# Design review: a nanobody against a flavin reductase like domain-containing protein

The target is a flavin reductase like domain-containing protein from Alphaproteobacteria.

Target sequence: MSADFSALVDPDLSNAFRQAMRSVASAVYLITARGPEGDVGMTATAACSLSFAPMSVLISVNTSASMPRTLEATGRFVLNVLSQEDEAVASAFGSAAGRDSRFVDGDWYDLDGMPARRSSSSSISCEGGGMMEFGTHRIYAGAVRHVDNRAGLTELLYCNGAFRTLGN

Starting nanobody, numbered sequentially rather than by an antibody scheme: QVQLQESGGGLVQAGGSLRLSCAASGSDLSLFNVDWDRQAPGKQRELVATITSGGRIKYADSVKGRFTISRDNAKNTVYLQMNSLKPEDTAVYYCNAHEFPRFGGGPEYWGQGTQVTVSS

Backbone model:
């Protein structure tokens, strides 16, 4: 795959792209990991299933975040499928302003040596299977190692500037 | 690329009012979540009010009922109306624009801040 990403930024195109992506209803995930410098996490919608052979997921992260350093050190992460109970944690891990409120409440547990969100509808422990760079981002494949599913929760969505759940 | 400029600060007597403005250039501010933060001398910066790109508004408990955040998309500006001001509201007030992290973490933009001083 080849692309030239040095083109000048067109403000009209940039605004149109932001508007398009704003309208997409997306599941909200929390990616978590444990590295040499401690636990890290980031809120994300750029994650999805990849394949069943092997059972795997795909995540995309900005290289300016702390997550890529941890992933390159350990090769492991947890994908937490957030629920209706997780708006506050999604906000806390979604901006620098929330950094001091991360990992402080009692809804964390250890999954394969990494923090996982107890209130999420699922937590999926993954081992790294490959990486690709594109522009400012790294795309990671994660082979599934363990899955915790929880009944009775409604998955958290985001679209049009707001958190949503199915049924509202 | 997004540039934020706060205005409207100043000196005011306790019980008075001020309106802060956060004007943006370089992008359509309606697509961003916008926060007002403040930092008093010797204290950490704290969130005062937020208006999301979806229109949801939240306030810190210490300012509920006294402060109102609003957005004027035609002027690409977010406002903070501050009524019934108290000496403990004295701080530098900052606006911050940020996106929900659809792109694996996105940039945050900050203004330079505007001083609000409330005298007793």
């Amino acid at each position: 795959m080849s692309a030239d990403f040095s083109a000048l930024v067109d403000p009209d195109l940039s605004n149109a792209f932001r508007q398009a992506m704003r309208s997409v209803a997306s599941a909200v995930y929390l990616i978590t990991a444990r590295g040499p410098e401690g636990d890290v996490g980031m809120t994300a919608t750029a994650a999805c299933s990849l394949s069943f052979a092997p059972m795997s997921v795909l995540i995309s992260v900005n290289t300016s975040a702390s997550m890529p350093r941890t992933l390159e050190a350990t090769g492991r992460f947890v994908l937490n499928v957030l629920s209706q109970e997780d708006e506050a944690v999604a906000s806390a891990f979604g901006s620098a302003a929330g950094r001091d409120s991360r990992f402080v409440d009692g809804d964390w547990y250890d999954l394969d040596g990494m923090p996982a969100r107890r209130s999420s509808s699922s937590s999926i422990s993954c081992e790294g299977g490959g990486m690709m760079e594109f522009g400012t981002h790294r795309i990671y494949a994660g082979a599934v190692r363990h899955v915790d599913n929880r009944a009775g929760l409604t998955e958290l969505l985001y679209c049009n500037g707001a958190f949503r759940t199915l049924g509202n | 690329q997004v540039q934020l400029q706060e205005s409207g600060g100043g000196l005011v007597q306790a019980g008075g009012s001020l309106r802060l403005s956060c004007a943006a250039s370089g992008s359509d501010l309606s697509l961003f979540n916008v926060d007002w933060d403040r930092q008093a001398p010797g204290k950490q910066r704290e969130l005062v009010a937020t208006i999301t790109s979806g229109g949801r508004i939240k306030y810190a408990d210490s300012v509920k009922g006294r402060f109102t955040i609003s957005r004027d998309n035609a002027k690409n500006t977010v406002y903070l109306q501050m009524n019934s001001l108290k000496p403990e509201d004295t701080a530098v007030y900052y606006c911050n624009a940020h996106e929900f992290p659809r792109f694996g973490g996105g940039p945050e933009y900050w203004g330079q801040g505007t001083q609000v001083t409330v005298s007793s």

All structures and binding changes described here are computed predictions, not measurements.

## 1. Mutant R102F

Applied to this binder, R102F in CDR3 is predicted to be neutral for binding. The binder's Arg102 hydrogen-bonds to target Ser26 and the backbones of Met21, Val24 and Tyr158. Phenylalanine gives up those bonds and rests against target Met21, Arg22 and Tyr158, so packing may compensate for the lost polar network. The starting design remains the parent sequence.

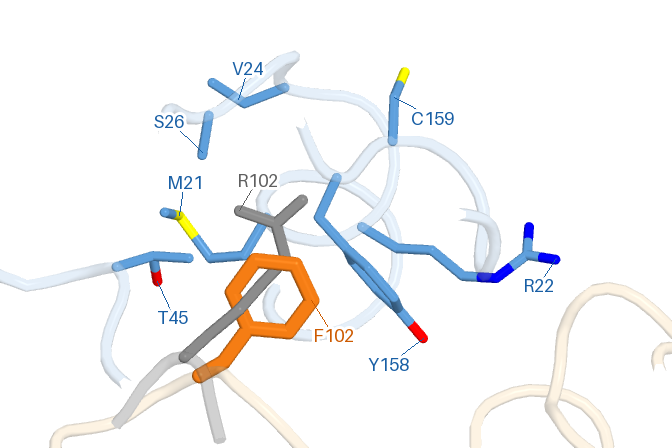
R102F, with the old side chain gray, the new one orange, and target residues including Met21, Ser26 and Tyr158 blue. Only one of the repeated predictions is pictured each time, with dashes for its possible hydrogen bonds; the text counts only contacts that most of the models share.

## 2. Mutant G105V

I'd call G105V in CDR3 a predicted loser for binding. The backbone of binder Gly105 hydrogen-bonds to target Asn62, whereas the valine mutant cannot be placed reliably. The loop may need glycine's small size or flexibility, though there are no dependable contacts to confirm this. Gly105 stays.

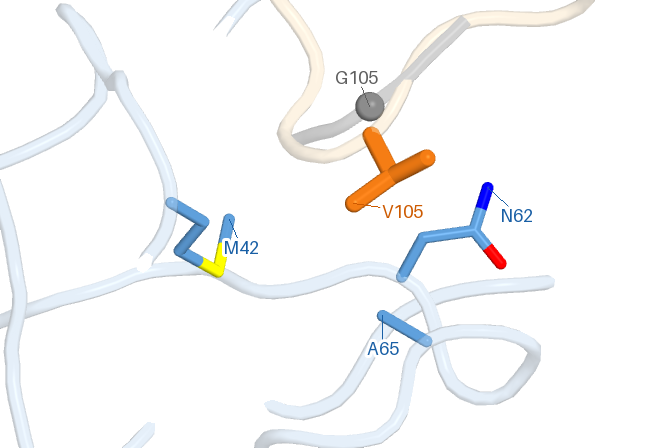
G105V with target Met42, Asn62 and Ala65.

## 3. Mutant L31F

Note: L31F in CDR1 is expected to strengthen the complex. Leucine touches only target Arg18, while phenylalanine also reaches Asn15, Gln19 and Arg22. The broad ring probably covers this helical face more fully, lying against the carbon-rich portions of its polar side chains. Phe31 joins the parent sequence.

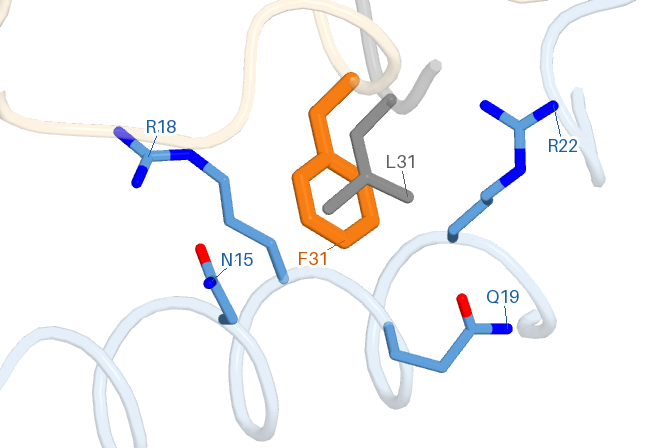
L31F with target Asn15, Arg18, Gln19 and Arg22.

## 4. Mutant F32Y

Basically, F32Y in CDR1 leaves predicted binding about where it is. The binder's Phe32 lies against target Arg18, which tyrosine only grazes. Keeping an aromatic ring may be enough to make the looser contact tolerable. The substitution is not carried forward.

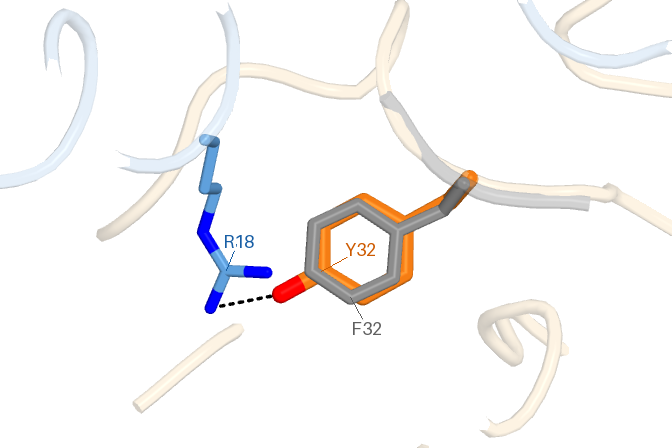
F32Y beside target Arg18.

## 5. Mutant P101I

Predicted effect on affinity of P101I in CDR3: beneficial. Proline sits against target Thr43 and Gly94. Isoleucine keeps the Thr43 contact, reaches target Tyr158 and Phe163, and hydrogen-bonds through its backbone to target Thr45. Hydrophobic packing against the aromatic pair plausibly helps outweigh the loss of a salt bridge between binder Glu99 and target Arg18. Ile101 joins Phe31 in the parent sequence.

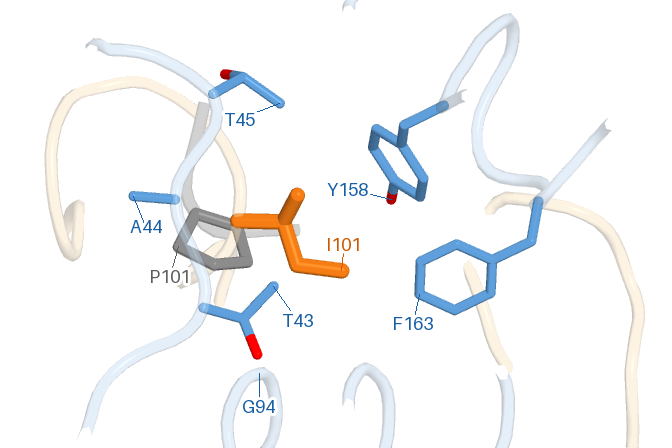
P101I with target Thr43, Thr45, Tyr158 and Phe163.

## 6. Mutant S27F

Following S27F in CDR1, the binder is expected to hold the target less well than the parent sequence does. Serine lightly brushes target Asn15 and Arg18, and phenylalanine finds no consistent partner. A small polar residue may suit this edge of the interface better than an unused hydrophobic ring. Ser27 stays.

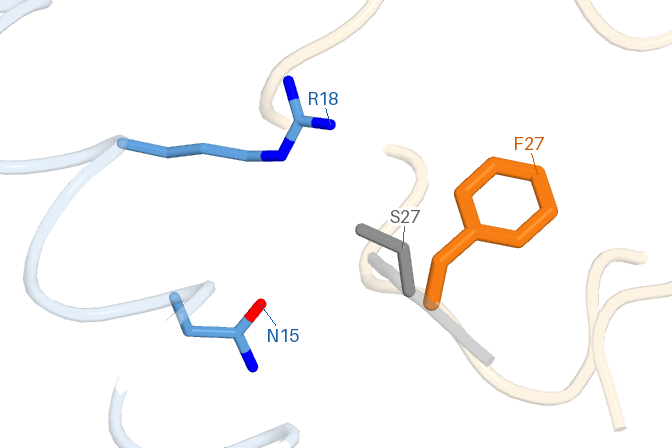
S27F with target Asn15 and Arg18.

## 7. Mutant F32L

Applied to the parent sequence, F32L is predicted to be detrimental to binding. Leucine scarcely reaches target Arg18, and new hydrogen bonds to that arginine from binder Ser27 and Tyr109 do not compensate. Since tyrosine is tolerated with similarly light contact, the flat ring may matter more than closeness alone. Phe32 is kept.

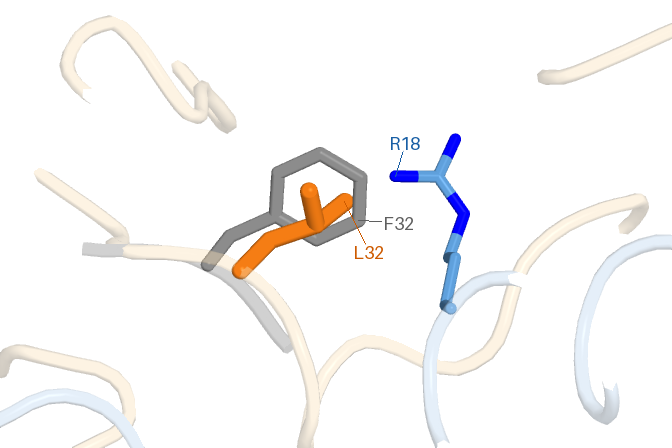
F32L beside target Arg18.

## 8. Mutant F31I

I'd call F31I a loser for predicted binding, by a wide margin. Isoleucine still meets target Arg18 and Arg22 but loses the ring's contacts with Asn15 and Gln19. As with the original leucine, a branched aliphatic side chain seems too compact to span this helix. Phe31 stays.

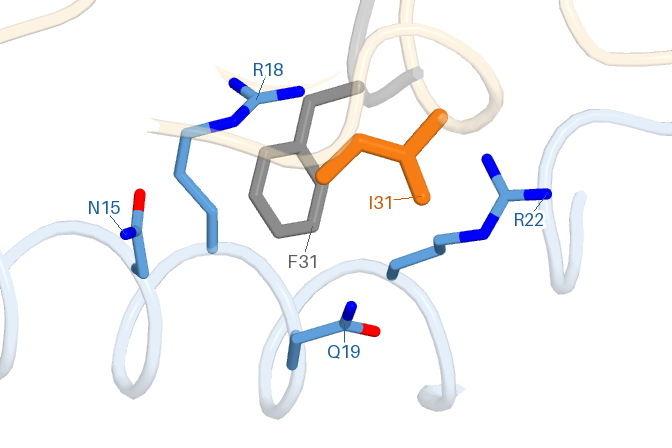
F31I with target Asn15, Arg18, Gln19 and Arg22.

## 9. Mutant F32Q

Note: F32Q is expected to weaken the complex greatly. Glutamine still touches target Arg18, but the binder shifts, separating its Phe31 from target Asn15 and breaking the backbone bond between its Gly54 and target Gly161. This suggests that the ring at position 32 helps seat the binder as a whole. The parent sequence is unchanged.

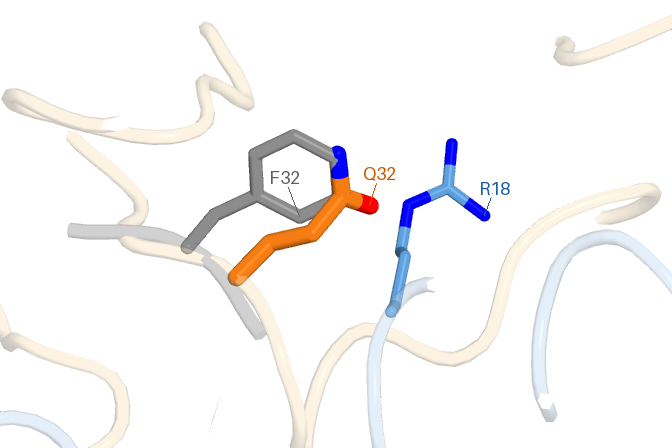
F32Q beside target Arg18.

## 10. Mutant G54E

Basically, G54E in CDR2 pushes modelled binding neither up nor down. Glycine's backbone hydrogen bond with target Gly161 gives way to glutamate packing against Gly161 and Ala162. Elsewhere, binder Ser53 loses its backbone bond to target Arg22, while binder Glu99 regains its salt bridge with target Arg18. Gains and losses may cancel, and Gly54 is kept.

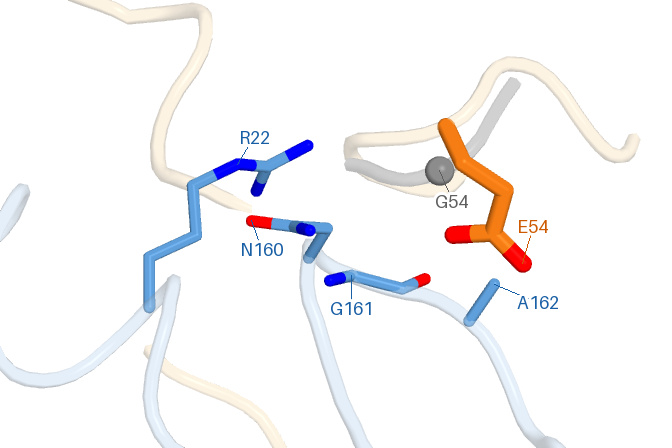
G54E with target Arg22, Gly161 and Ala162.

## 11. Mutant S53I

Effect on affinity of S53I in CDR2: essentially none expected. Serine hydrogen-bonds to target Arg22. Isoleucine instead leans on target Gly161, which loses its backbone bond with binder Gly54. New hydrogen bonds, including one from binder Arg102 to the backbone of target Arg22, may make up the difference. Ser53 stays.

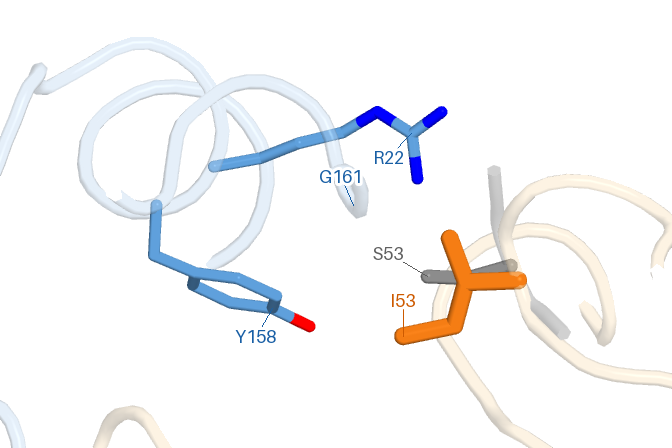
S53I with target Arg22, Tyr158 and Gly161.

## 12. Mutant P107E

Following P107E in CDR3, the binder is predicted to hold the target far better than the parent sequence does. Proline hardly meets target Arg18, whereas glutamate forms a salt bridge with it. Binder Ser27 also gains a hydrogen bond to that arginine, and binder His98 engages target Ala96. Pairing a positive charge already flanked by the binder's aromatic rings is the likely main benefit. Glu107 joins the parent sequence.

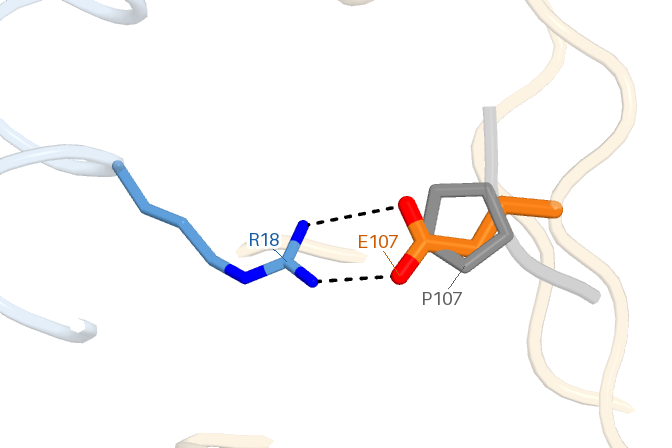
P107E beside target Arg18.

## 13. Mutant F31Y

Applied to this binder, F31Y is predicted to be highly detrimental to binding. Tyrosine touches target Asn15, Arg18, Gln19 and Arg22 just as phenylalanine does, so the local contacts do not explain the drop. The hydroxyl may be costly to accommodate, and binder His98 also loses its packing against target Ser95 and Ala96. Phe31 is kept.

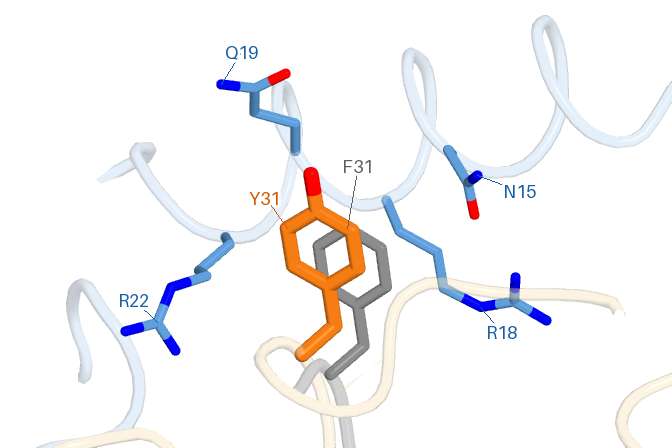
F31Y with target Asn15, Arg18, Gln19 and Arg22.

## 14. Mutant G54T

I'd call G54T a heavy loser for predicted binding. Threonine replaces the backbone bond to target Gly161 with packing, and binder Ser53 loses its backbone bond to target Arg22. Glutamate incurs both losses without penalty, so they cannot be the whole explanation. Threonine's branching near the backbone may fit poorly, or the newer parent sequence may be less tolerant. Gly54 stays.

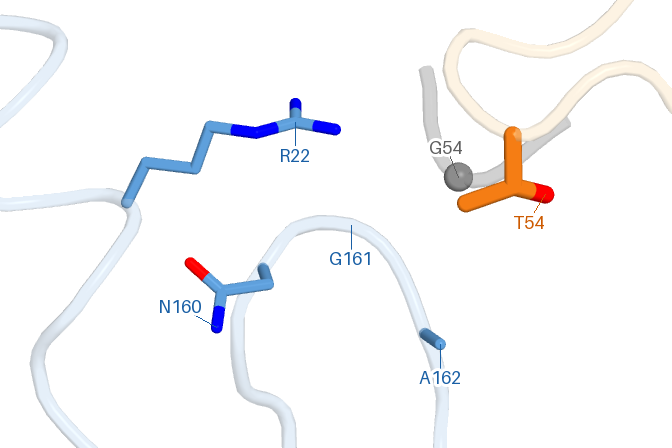
G54T with target Arg22, Gly161 and Ala162.

## 15. Mutant I101R

Note: I101R is expected to weaken the complex severely. Arginine retains contact with target Thr43, Thr45 and Gly94 but loses Tyr158 and Phe163. It also brings a positive charge close to the target's own Arg102. Lost hydrophobic packing and charge repulsion probably both contribute, and the substitution is dropped.

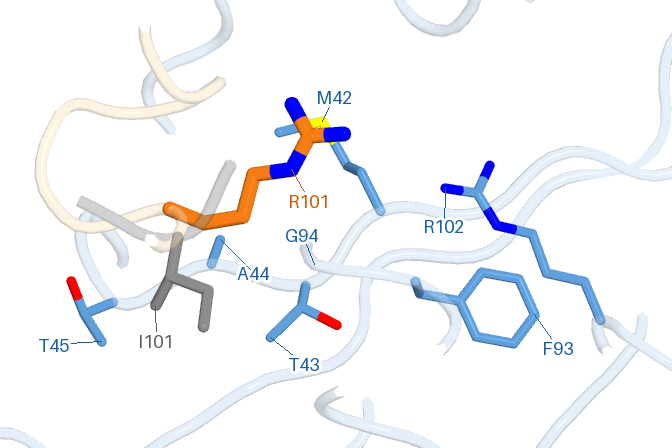
I101R with target Thr43, Thr45, Gly94 and Arg102.

## 16. Mutant I101P

Basically, I101P, a return to the starting residue, pushes predicted binding sharply downward. Proline keeps the backbone bond with target Thr45 and the packing against Thr43 and Gly94, but misses Tyr158 and Phe163. As with arginine, binder His98 also lets go of target Ala96. Isoleucine's advantage therefore seems to come from its side chain's fit rather than the backbone bond. Ile101 stays.

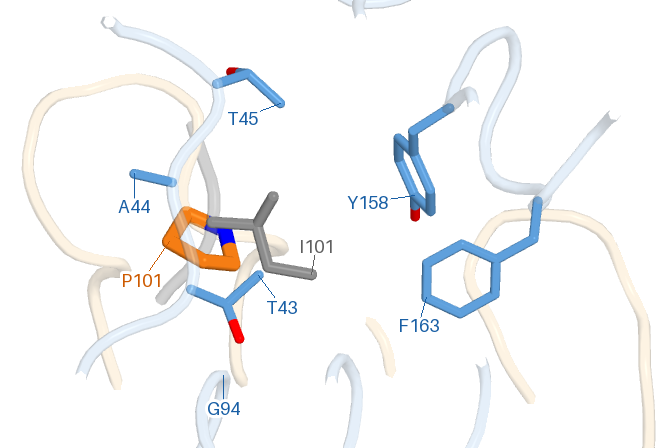
I101P with target Thr43, Thr45, Tyr158 and Phe163.

## The best design

The best design carries L31F, P101I and P107E. It is predicted to bind far better than the starting nanobody, and its interface is modelled with confidence.

Final sequence: QVQLQESGGGLVQAGGSLRLSCAASGSDLSFFNVDWDRQAPGKQRELVATITSGGRIKYADSVKGRFTISRDNAKNTVYLQMNSLKPEDTAVYYCNAHEFIRFGGGEEYWGQGTQVTVSS

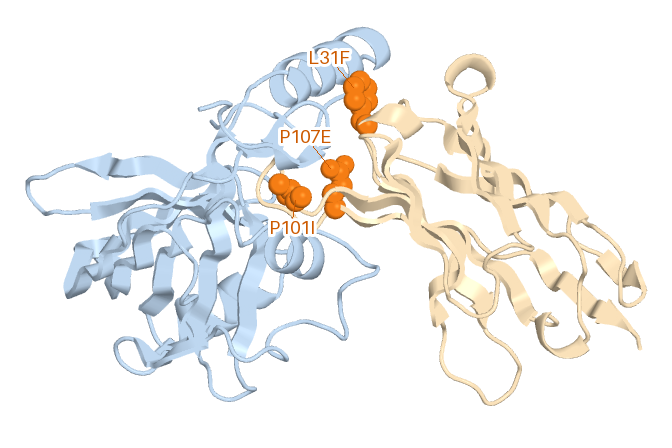
The whole final complex, with the target pale blue, the binder pale orange and side chains that differ from the start as orange spheres.

## What this target wants from a binder

The predictions favor aromatic packing and a complementary charge around target Arg18. That means phenylalanine at binder position 31, spanning the target helix from Asn15 to Arg22, phenylalanine or tyrosine at 32, and glutamate at 107. At binder position 101 they favor isoleucine, a hydrophobic side chain able to reach target Tyr158 and Phe163.

The rest of CDR3 supplies much of the modelled interface. Binder His98 and Phe100 lie along the target loop around Ala96, binder Phe103 meets target Phe17 and Met21, and binder Gly104 to Gly106 bond through their backbones to target Asn62 and Ser64. Of these, only Gly105 is tested, and glycine is preferred to valine. R102F, S53I and G54E appear tolerated but bring no predicted gain.

The predictions argue against aliphatic residues or tyrosine at binder position 31, losing the ring at 32, and arginine or proline at 101. They also disfavor phenylalanine at 27 and beta-branched residues in place of the glycines, namely threonine at 54 and valine at 105.